Client: The site I'm interested in has a tyrosine on one of its strands, an aromatic ring offered to whatever docks there. The target is a glutaredoxin from Gammaproteobacteria, and the binder is an antibody Fv.

Target: MTTLTLYHREGCHLCDNMADALTPLAAELRFTLAYVDIDADPELRQRFNEKIPVLMVGEDVVCCHFLDEKALRQALTDG

Starting design: VH: EVQLVESGGGLVKPGGSLKLSCAASGFTVGSYWMSWVRQSPEKRLEWVATIESDSDETYYPDSVKGRFTISRDNAKNTLYLQMSSLRSDDTAIYYCTRALGKGGAFLYWGQGTILTVSS VL: DIVVTQSPKFMSTSAGDRVSITCKARQDIGYYLNWYQQKPGQSPKLLIYRTVFLLTGVPDRFTGSGSGTDFTLTISSVQSEDVADYFCQQSYSTSVTFGAGTKLELK

Predicted structure:
Amino acid sequence: MTTLTLYHREGCHLCDNMADALTPLAAELRFTLAYVDIDADPELRQRFNEKIPVLMVGEDVVCCHFLDEKALRQALTDG
Amino acid sequence: EVQLVESGGGLVKPGGSLKLSCAASGFTVGSYWMSWVRQSPEKRLEWVATIESDSDETYYPDSVKGRFTISRDNAKNTLYLQMSSLRSDDTAIYYCTRALGKGGAFLYWGQGTILTVSS
Amino acid sequence: DIVVTQSPKFMSTSAGDRVSITCKARQDIGYYLNWYQQKPGQSPKLLIYRTVFLLTGVPDRFTGSGSGTDFTLTISSVQSEDVADYFCQQSYSTSVTFGAGTKLELK
Repeated sequence: MTTLTLYHREGCHLCDNMADALTPLAAELRFTLAYVDIDADPELRQRFNEKIPVLMVGEDVVCCHFLDEKALRQALTDG
Repeated sequence: EVQLVESGGGLVKPGGSLKLSCAASGFTVGSYWMSWVRQSPEKRLEWVATIESDSDETYYPDSVKGRFTISRDNAKNTLYLQMSSLRSDDTAIYYCTRALGKGGAFLYWGQGTILTVSS
Repeated sequence: DIVVTQSPKFMSTSAGDRVSITCKARQDIGYYLNWYQQKPGQSPKLLIYRTVFLLTGVPDRFTGSGSGTDFTLTISSVQSEDVADYFCQQSYSTSVTFGAGTKLELK
């Protein structure tokens, strides 16, 4: 089962929008979602500060700022 | 590191008053939606107060409205719950929480402080 | 207030079993349903946000599903450390409410 990670920050409107868009897709496409607050970790804050929301699978970025459903579907196929 | 430490609980007679405190560290209390949630001896969880980030807007369920007041002191980085007209069914562990998002989900919880209302 | 009704109240299971806890809202709350775990002597811990998002440190054997009025927390292979009380909570309205809880034990 593939795990995607959504890196977010409190008060981030784009982060809320991406989370809302991902929620129904998790059931349809059968992936697990992790929700990670970048401000809880200084290293994450430094890495992602102005890039959020960032959707990742492993170390690979799927999309930033806006959900790219085509990129998401491609990332969930073998590779 | 986010920490929330509640204090001020104790034994109070019905009709009495008590003020709870929550010392926050690792974040600025005025920048987040903050709440109090209580847990009865039967383990029932009940939200009892919320204060919005950046404003004085506060929210309460009917069960405590008019009796409880949430407030904060940004200089001390401390959240408060002033309780009055206490009843036996206010007996609970009171948790200080920092919300996730617009105050709907409770991400960080303190260890709680115990209020007992008994004659 | 939006009532959420949780079942079962009590569940006894064997390690490795798949278990499900349900939460039913009296009205459509979209995906605004959260799950908490509370181990003995500890504060509640946010487990799942907005039906499907696992918080940091939550094992992927936990999954949330549902929408509208019917929601489920599933543990695909129960471990001994999963012995806890579990609570659902709607966050659709500012007047948030919790389910009555489910106690999970191992046989």

Consultant: That tyrosine is Y35, counting sequentially along each chain rather than by an antibody numbering scheme. Beside its strand lies a helix carrying A19, D20, T23 and P24. I prefix binder residues with VH or VL, and leave target residues bare. Every structure and binding verdict here is computed, not measured.

Client: Take VL Y31L, VL Y32N and VL F53L together. Is that better, worse or a tie?

Consultant: Far worse, by prediction, with no reliable docking. In the starting design, VL Y31 rests on T23 and P24, VL Y32 grazes D20, and VL F53 sits among L6, A19, L33 and Y35. Three aromatic rings go at once, so no single swap can be blamed. The start remains the running best.

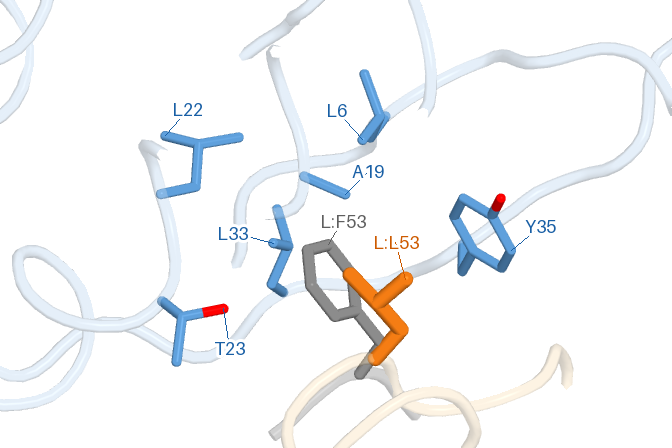
VL F53L near L6, A19, L33 and Y35, with the old side chain gray, the new one orange and target residues blue. Dashes in these pictures mark polar contacts in a single prediction; a bond that most other predictions lack is treated as absent in the text.

Client: If you combined VH Y108F, VL Y49H and VL T56A, what would you anticipate?

Consultant: A steep predicted decline, and the placement becomes uncertain. Framework residue VL Y49 lies against Y35, while VH Y108 only brushes A40, and VL T56 brushes Y35 and V36. Disturbing the ring against Y35 is a plausible cause, but this design doesn't isolate it.

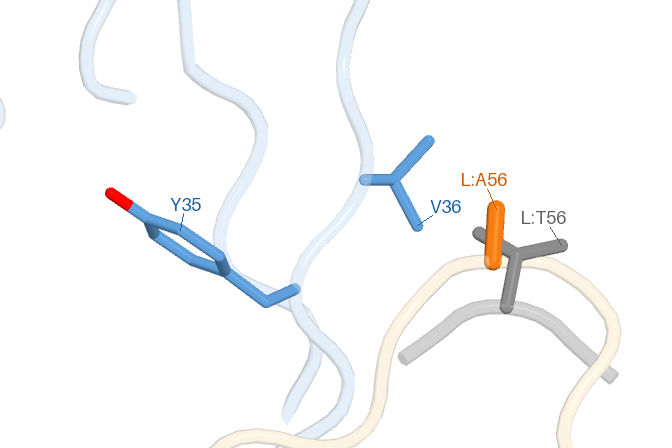
VL T56A beside Y35 and V36.

Client: Quick check on VL R50I: gain, loss or wash?

Consultant: A large predicted loss. In CDR-L2, VL R50 forms a salt bridge with D20 on the helix. Isoleucine has no charge to offer that carboxylate, which probably explains why the model no longer settles on a binding mode.

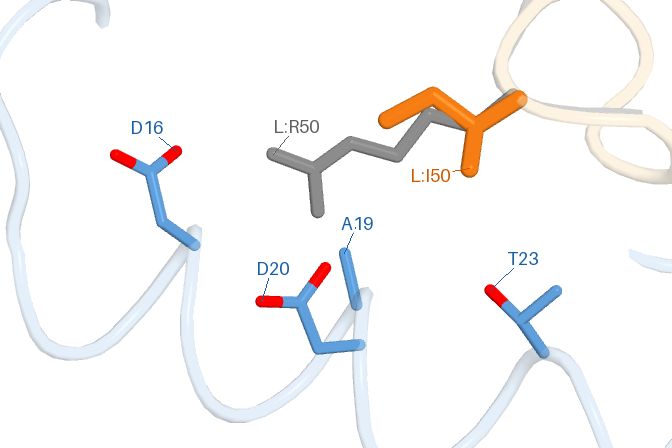
VL R50I laid onto the earlier pose, near D16, A19, D20 and T23.

Client: Does VH L100D weaken the interaction?

Consultant: Yes, severely in the prediction, leaving no trustworthy pose. VH L100, in CDR-H3, leans on Y35. Aspartate removes that hydrophobic surface and brings a negative charge near E10 and D37, and either change could hurt.

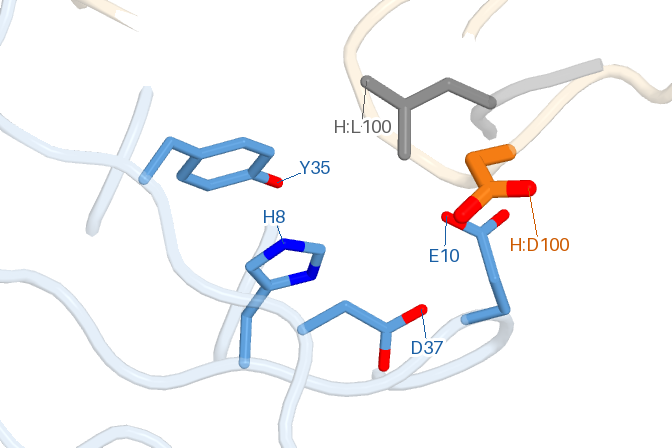
VH L100D laid onto the earlier pose, near H8, E10, Y35 and D37.

Client: How would you tag VL F53N: better, worse or tie?

Consultant: Predicted far worse, without a dependable placement. The phenylalanine, in CDR-L2, occupies a largely nonpolar pocket between helix and strand. Asparagine is smaller and polar, so it would likely give up its water without filling the space.

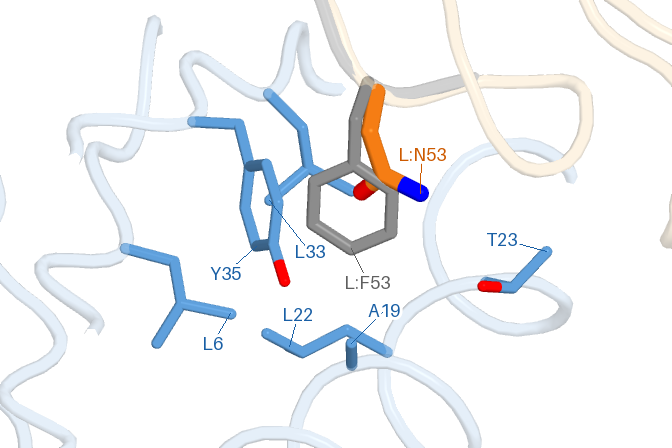
VL F53N laid onto the earlier pose, among L6, A19, L22, T23, L33 and Y35.

Client: What would you expect from VL Y31K?

Consultant: A sharp decline in predicted binding, with the docking unresolved. The CDR-L1 tyrosine lays a flat face against T23 and P24, and aromatic rings pair well with proline. A flexible lysine presumably can't replace that face, even with acidic D20 nearby.

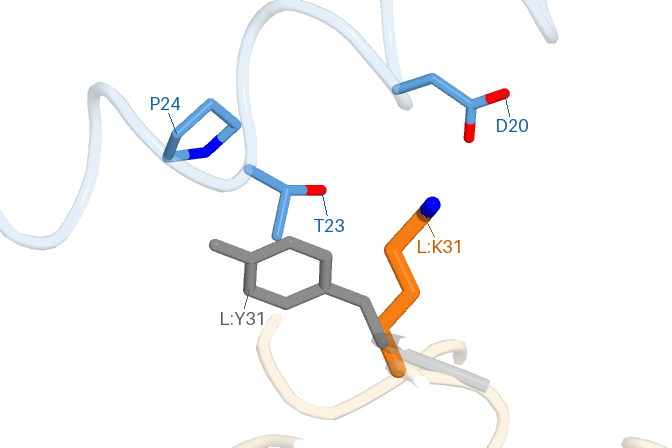
VL Y31K near D20, T23 and P24.

Client: Is VL F53A a gain, a loss or a wash?

Consultant: A heavy computed loss, and no convincing pose. Alanine is nonpolar, but its methyl group would leave most of the space among L6, A19, L33 and Y35 empty. That suggests the pocket needs bulk as well as hydrophobicity.

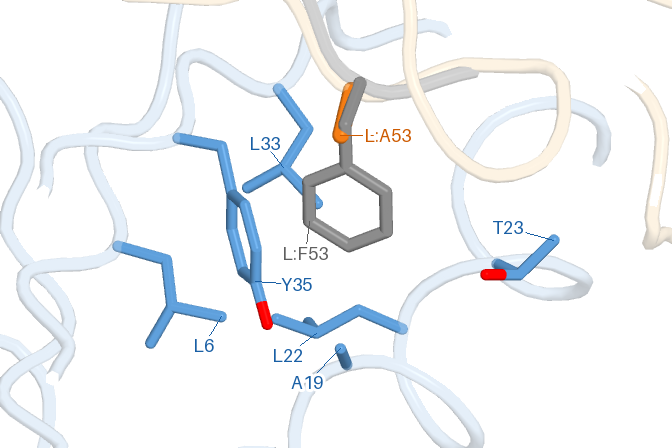
VL F53A facing L6, A19, L22, T23, L33 and Y35.

Client: Is binding weaker with VL L54N?

Consultant: Yes, it is predicted to weaken, though less drastically, and the pose is in doubt. VL L54 makes backbone hydrogen bonds with L33 and Y35, pairing CDR-L2 with the target's strand. Asparagine keeps those backbone atoms, so the trouble may be that it supports an extended conformation less well.

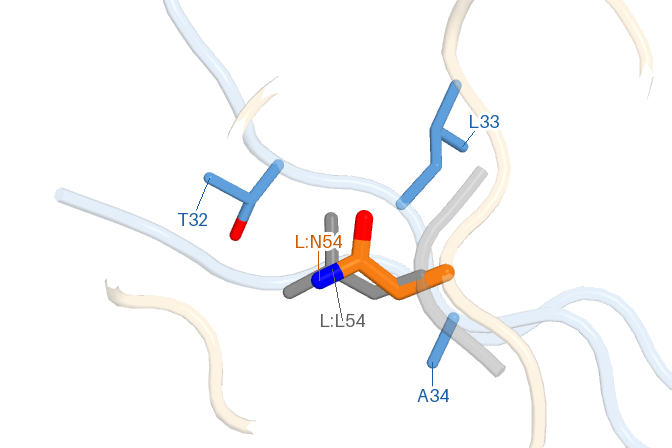
VL L54N beside T32, L33 and A34.

Client: Better, worse or tie for VL F53W?

Consultant: Better, in the model. Tryptophan keeps the phenylalanine's contacts with L6, A19, L33 and Y35, reaches L22 and A34 as well, and hydrogen-bonds to T23. The larger indole appears to fill the pocket more completely, and it carries an NH donor that phenylalanine lacks. This becomes the running best.

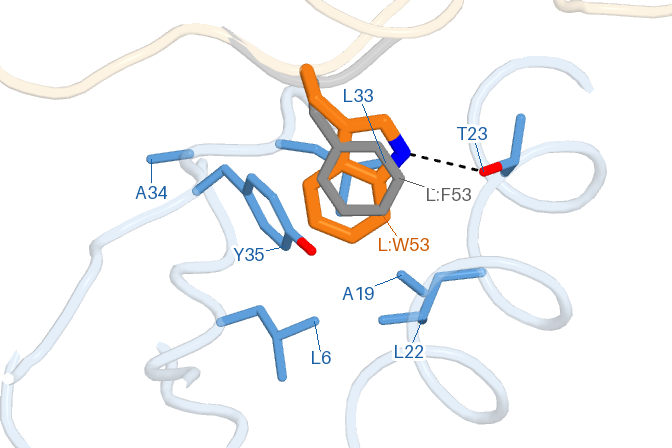
VL F53W among L6, A19, L22, T23, L33, A34 and Y35.

Client: Suppose you add VL Y31L alone to that design. What follows?

Consultant: A large predicted decline, with no credible docking. Leucine is hydrophobic but lacks the tyrosine's broad ring and hydroxyl. Hydrophobicity alone seems insufficient against T23 and P24, even with the tryptophan in place.

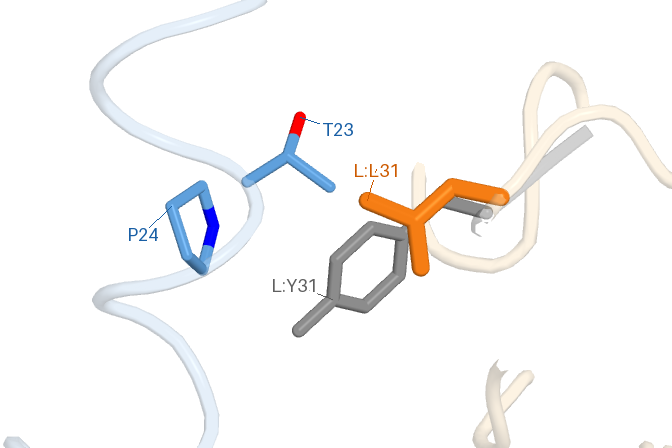
VL Y31L against T23 and P24.

Client: Quick check on VL L54Y: gain, loss or wash?

Consultant: A predicted loss. Tyrosine keeps the leucine's contact with T32 and its backbone bonds to L33 and Y35. Elsewhere, VH R98 gains a salt bridge and VH Y108 a hydrogen bond, both with D37, while VL V52 loses touch with T23. The bulky ring may shift the fit, but the contacts don't clearly explain the decline.

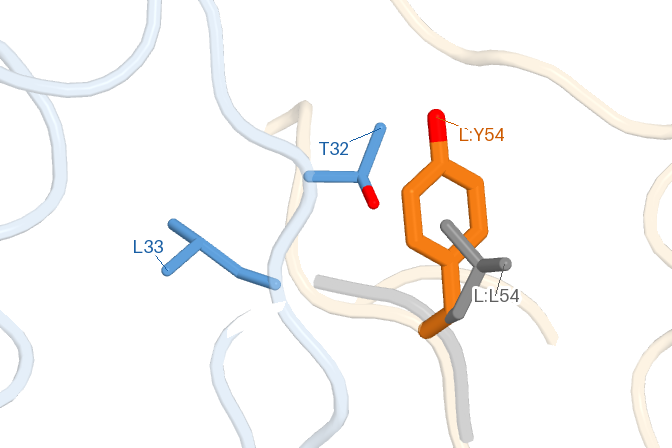
VL L54Y beside T32 and L33.

Client: Does VL L54I weaken the interaction?

Consultant: No, the predicted interaction tightens, and this is the new running best. The backbone bonds to L33 and Y35 persist while the T32 contact disappears, so added contact isn't the reason. Isoleucine is beta-branched and favors extended backbones, which may steady the strand pairing.

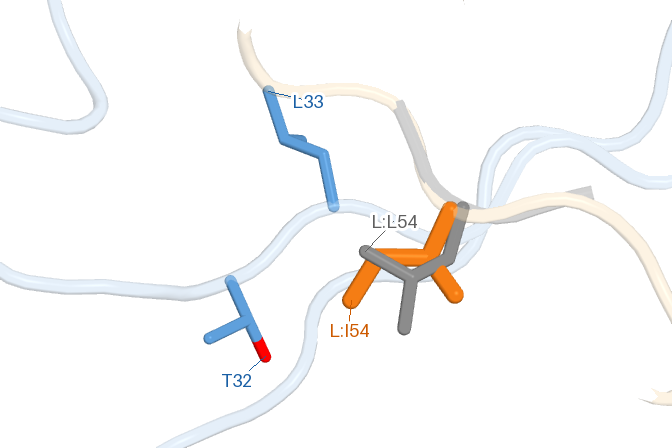
VL L54I beside T32 and L33.

Client: Which tag fits VL Y31R: better, worse or tie?

Consultant: Far worse, as computed, and the model can't place the binder with confidence. Arginine has a planar tip, but it is charged and sits on a flexible chain. Like lysine and leucine, it apparently can't stand in for the ring against T23 and P24.

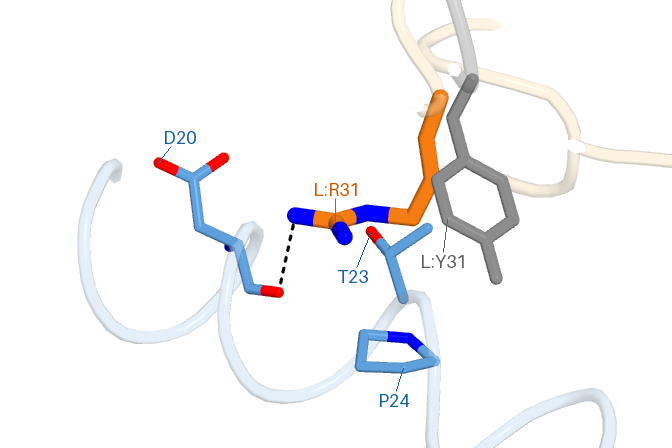
VL Y31R near D20, T23 and P24.

Client: And if you tried VL Y32D?

Consultant: I'd anticipate an improvement, going by the prediction, and it joins the running best. By now this CDR-L1 tyrosine has no stable contact with the target, and the aspartate makes none either. The contacts don't explain the gain.

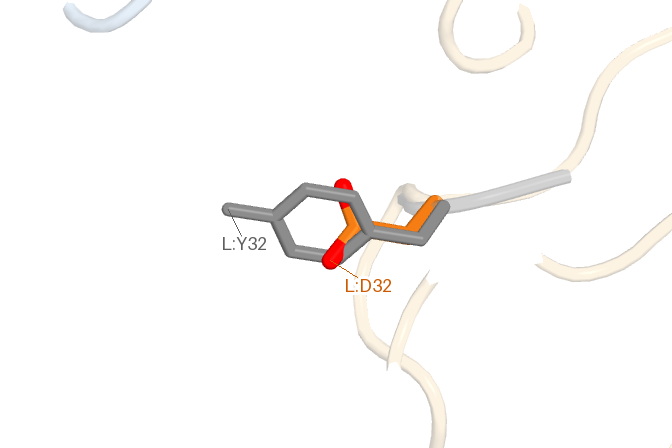
VL Y32D, with no target residue close enough to draw.

Client: Gain, loss or wash for VH A99N?

Consultant: A predicted gain, also carried forward. Neither alanine nor asparagine at this CDR-H3 position touches the target consistently. It might influence the loop that presents VH L100 to Y35, but that is conjecture.

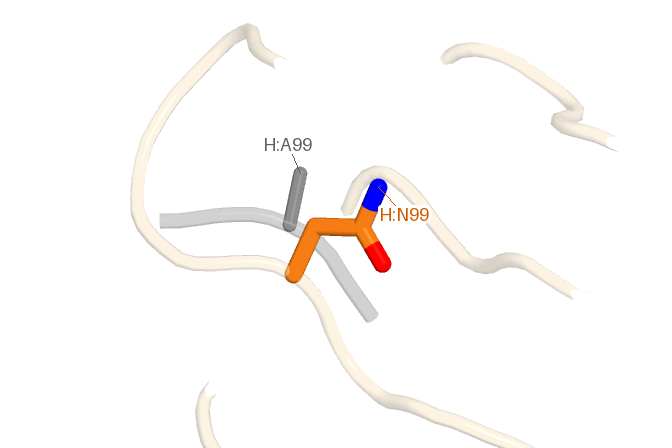
VH A99N, with no target residue within drawing range.

Client: Does VL R50K loosen the binder's hold?

Consultant: No, predicted binding is essentially unaffected, so the running best keeps its arginine. Lysine forms the salt bridge with D20 too. Set beside the isoleucine result, this suggests that positive charge matters more than which group supplies it.

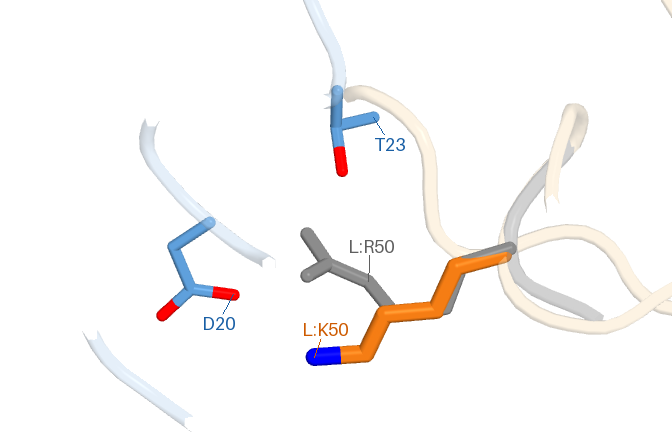
VL R50K near D20 and T23.

Client: Would you tag VH G101D better, worse or tie?

Consultant: Worse, by prediction. The CDR-H3 glycine hydrogen-bonds to E10 through its backbone, whereas aspartate only skims that residue. VL V52 also loses contact with A26. Repulsion between the carboxylates could be responsible, as could losing glycine's backbone freedom.

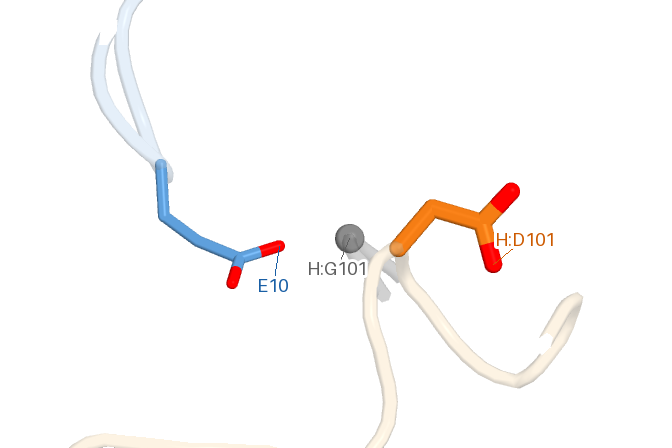
VH G101D next to E10.

Client: What would you anticipate from VH G30N, VH S31K and VL R50K together?

Consultant: A predicted improvement, making this the running best. The two CDR-H1 positions have no lasting target contact before or after, VL K50 keeps the D20 salt bridge, and VL V52 slips away from A26. VL R50K alone is a tie, which hints at the VH swaps or the combination, but the contacts offer no explanation.

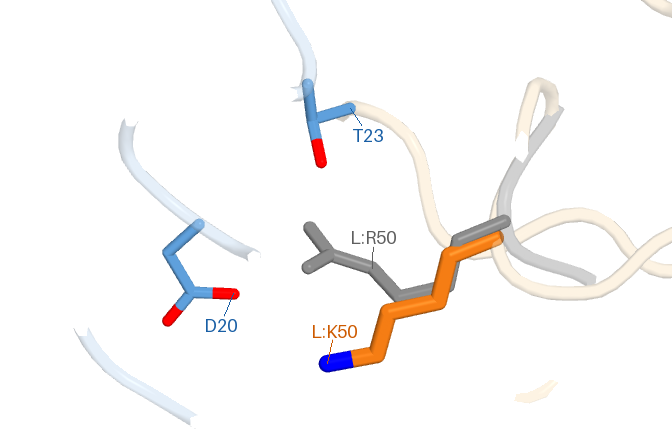
VL R50K, one swap in this design, near D20 and T23.

Client: Which design is best overall?

Consultant: That last one, which is predicted to bind far better than the start and has a confidently modelled interface. It carries VH G30N, VH S31K, VH A99N, VL Y32D, VL R50K, VL F53W and VL L54I.

Final design: VH: EVQLVESGGGLVKPGGSLKLSCAASGFTVNKYWMSWVRQSPEKRLEWVATIESDSDETYYPDSVKGRFTISRDNAKNTLYLQMSSLRSDDTAIYYCTRNLGKGGAFLYWGQGTILTVSS VL: DIVVTQSPKFMSTSAGDRVSITCKARQDIGYDLNWYQQKPGQSPKLLIYKTVWILTGVPDRFTGSGSGTDFTLTISSVQSEDVADYFCQQSYSTSVTFGAGTKLELK

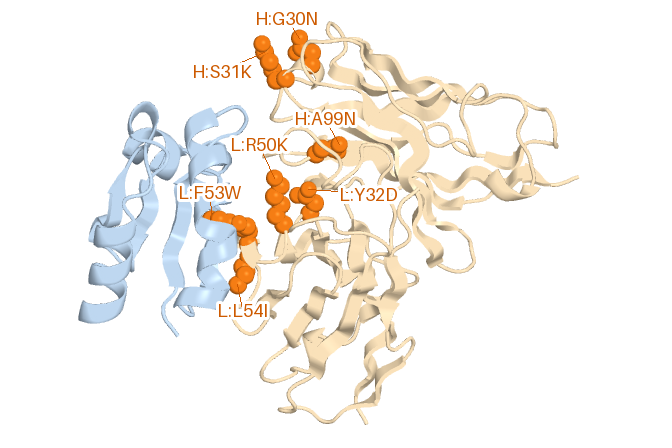
The final complex, with the target pale blue, the binder pale orange and side chains that differ from the start as orange spheres.

Client: So what does this target want from a binder?

Consultant: The predictions favor an interface centered on CDR-L2. VL 53 wants a large aromatic for the pocket between helix and strand, with tryptophan the best of those tried. VL 54 pairs its backbone with L33 and Y35, and does best as isoleucine. VL 50 needs a positive charge for D20, either arginine or lysine.

Around that core, they favor tyrosine at VL 31 against T23 and P24, leucine at VH 100 against Y35, and glycine at VH 101 for the backbone bond to E10. VL Y49 and VL L55 also flank Y35, VL V52 meets T23, and VH Y32 meets E10, though none of these is tested alone. The swaps kept outside the contact surface come with no clear structural lesson.

The predictions argue against small or polar residues at VL 53, asparagine or tyrosine at VL 54, losing the charge at VL 50 or the ring at VL 31, and aspartate at VH 100 or VH 101, close to the target's acidic E10 and D37.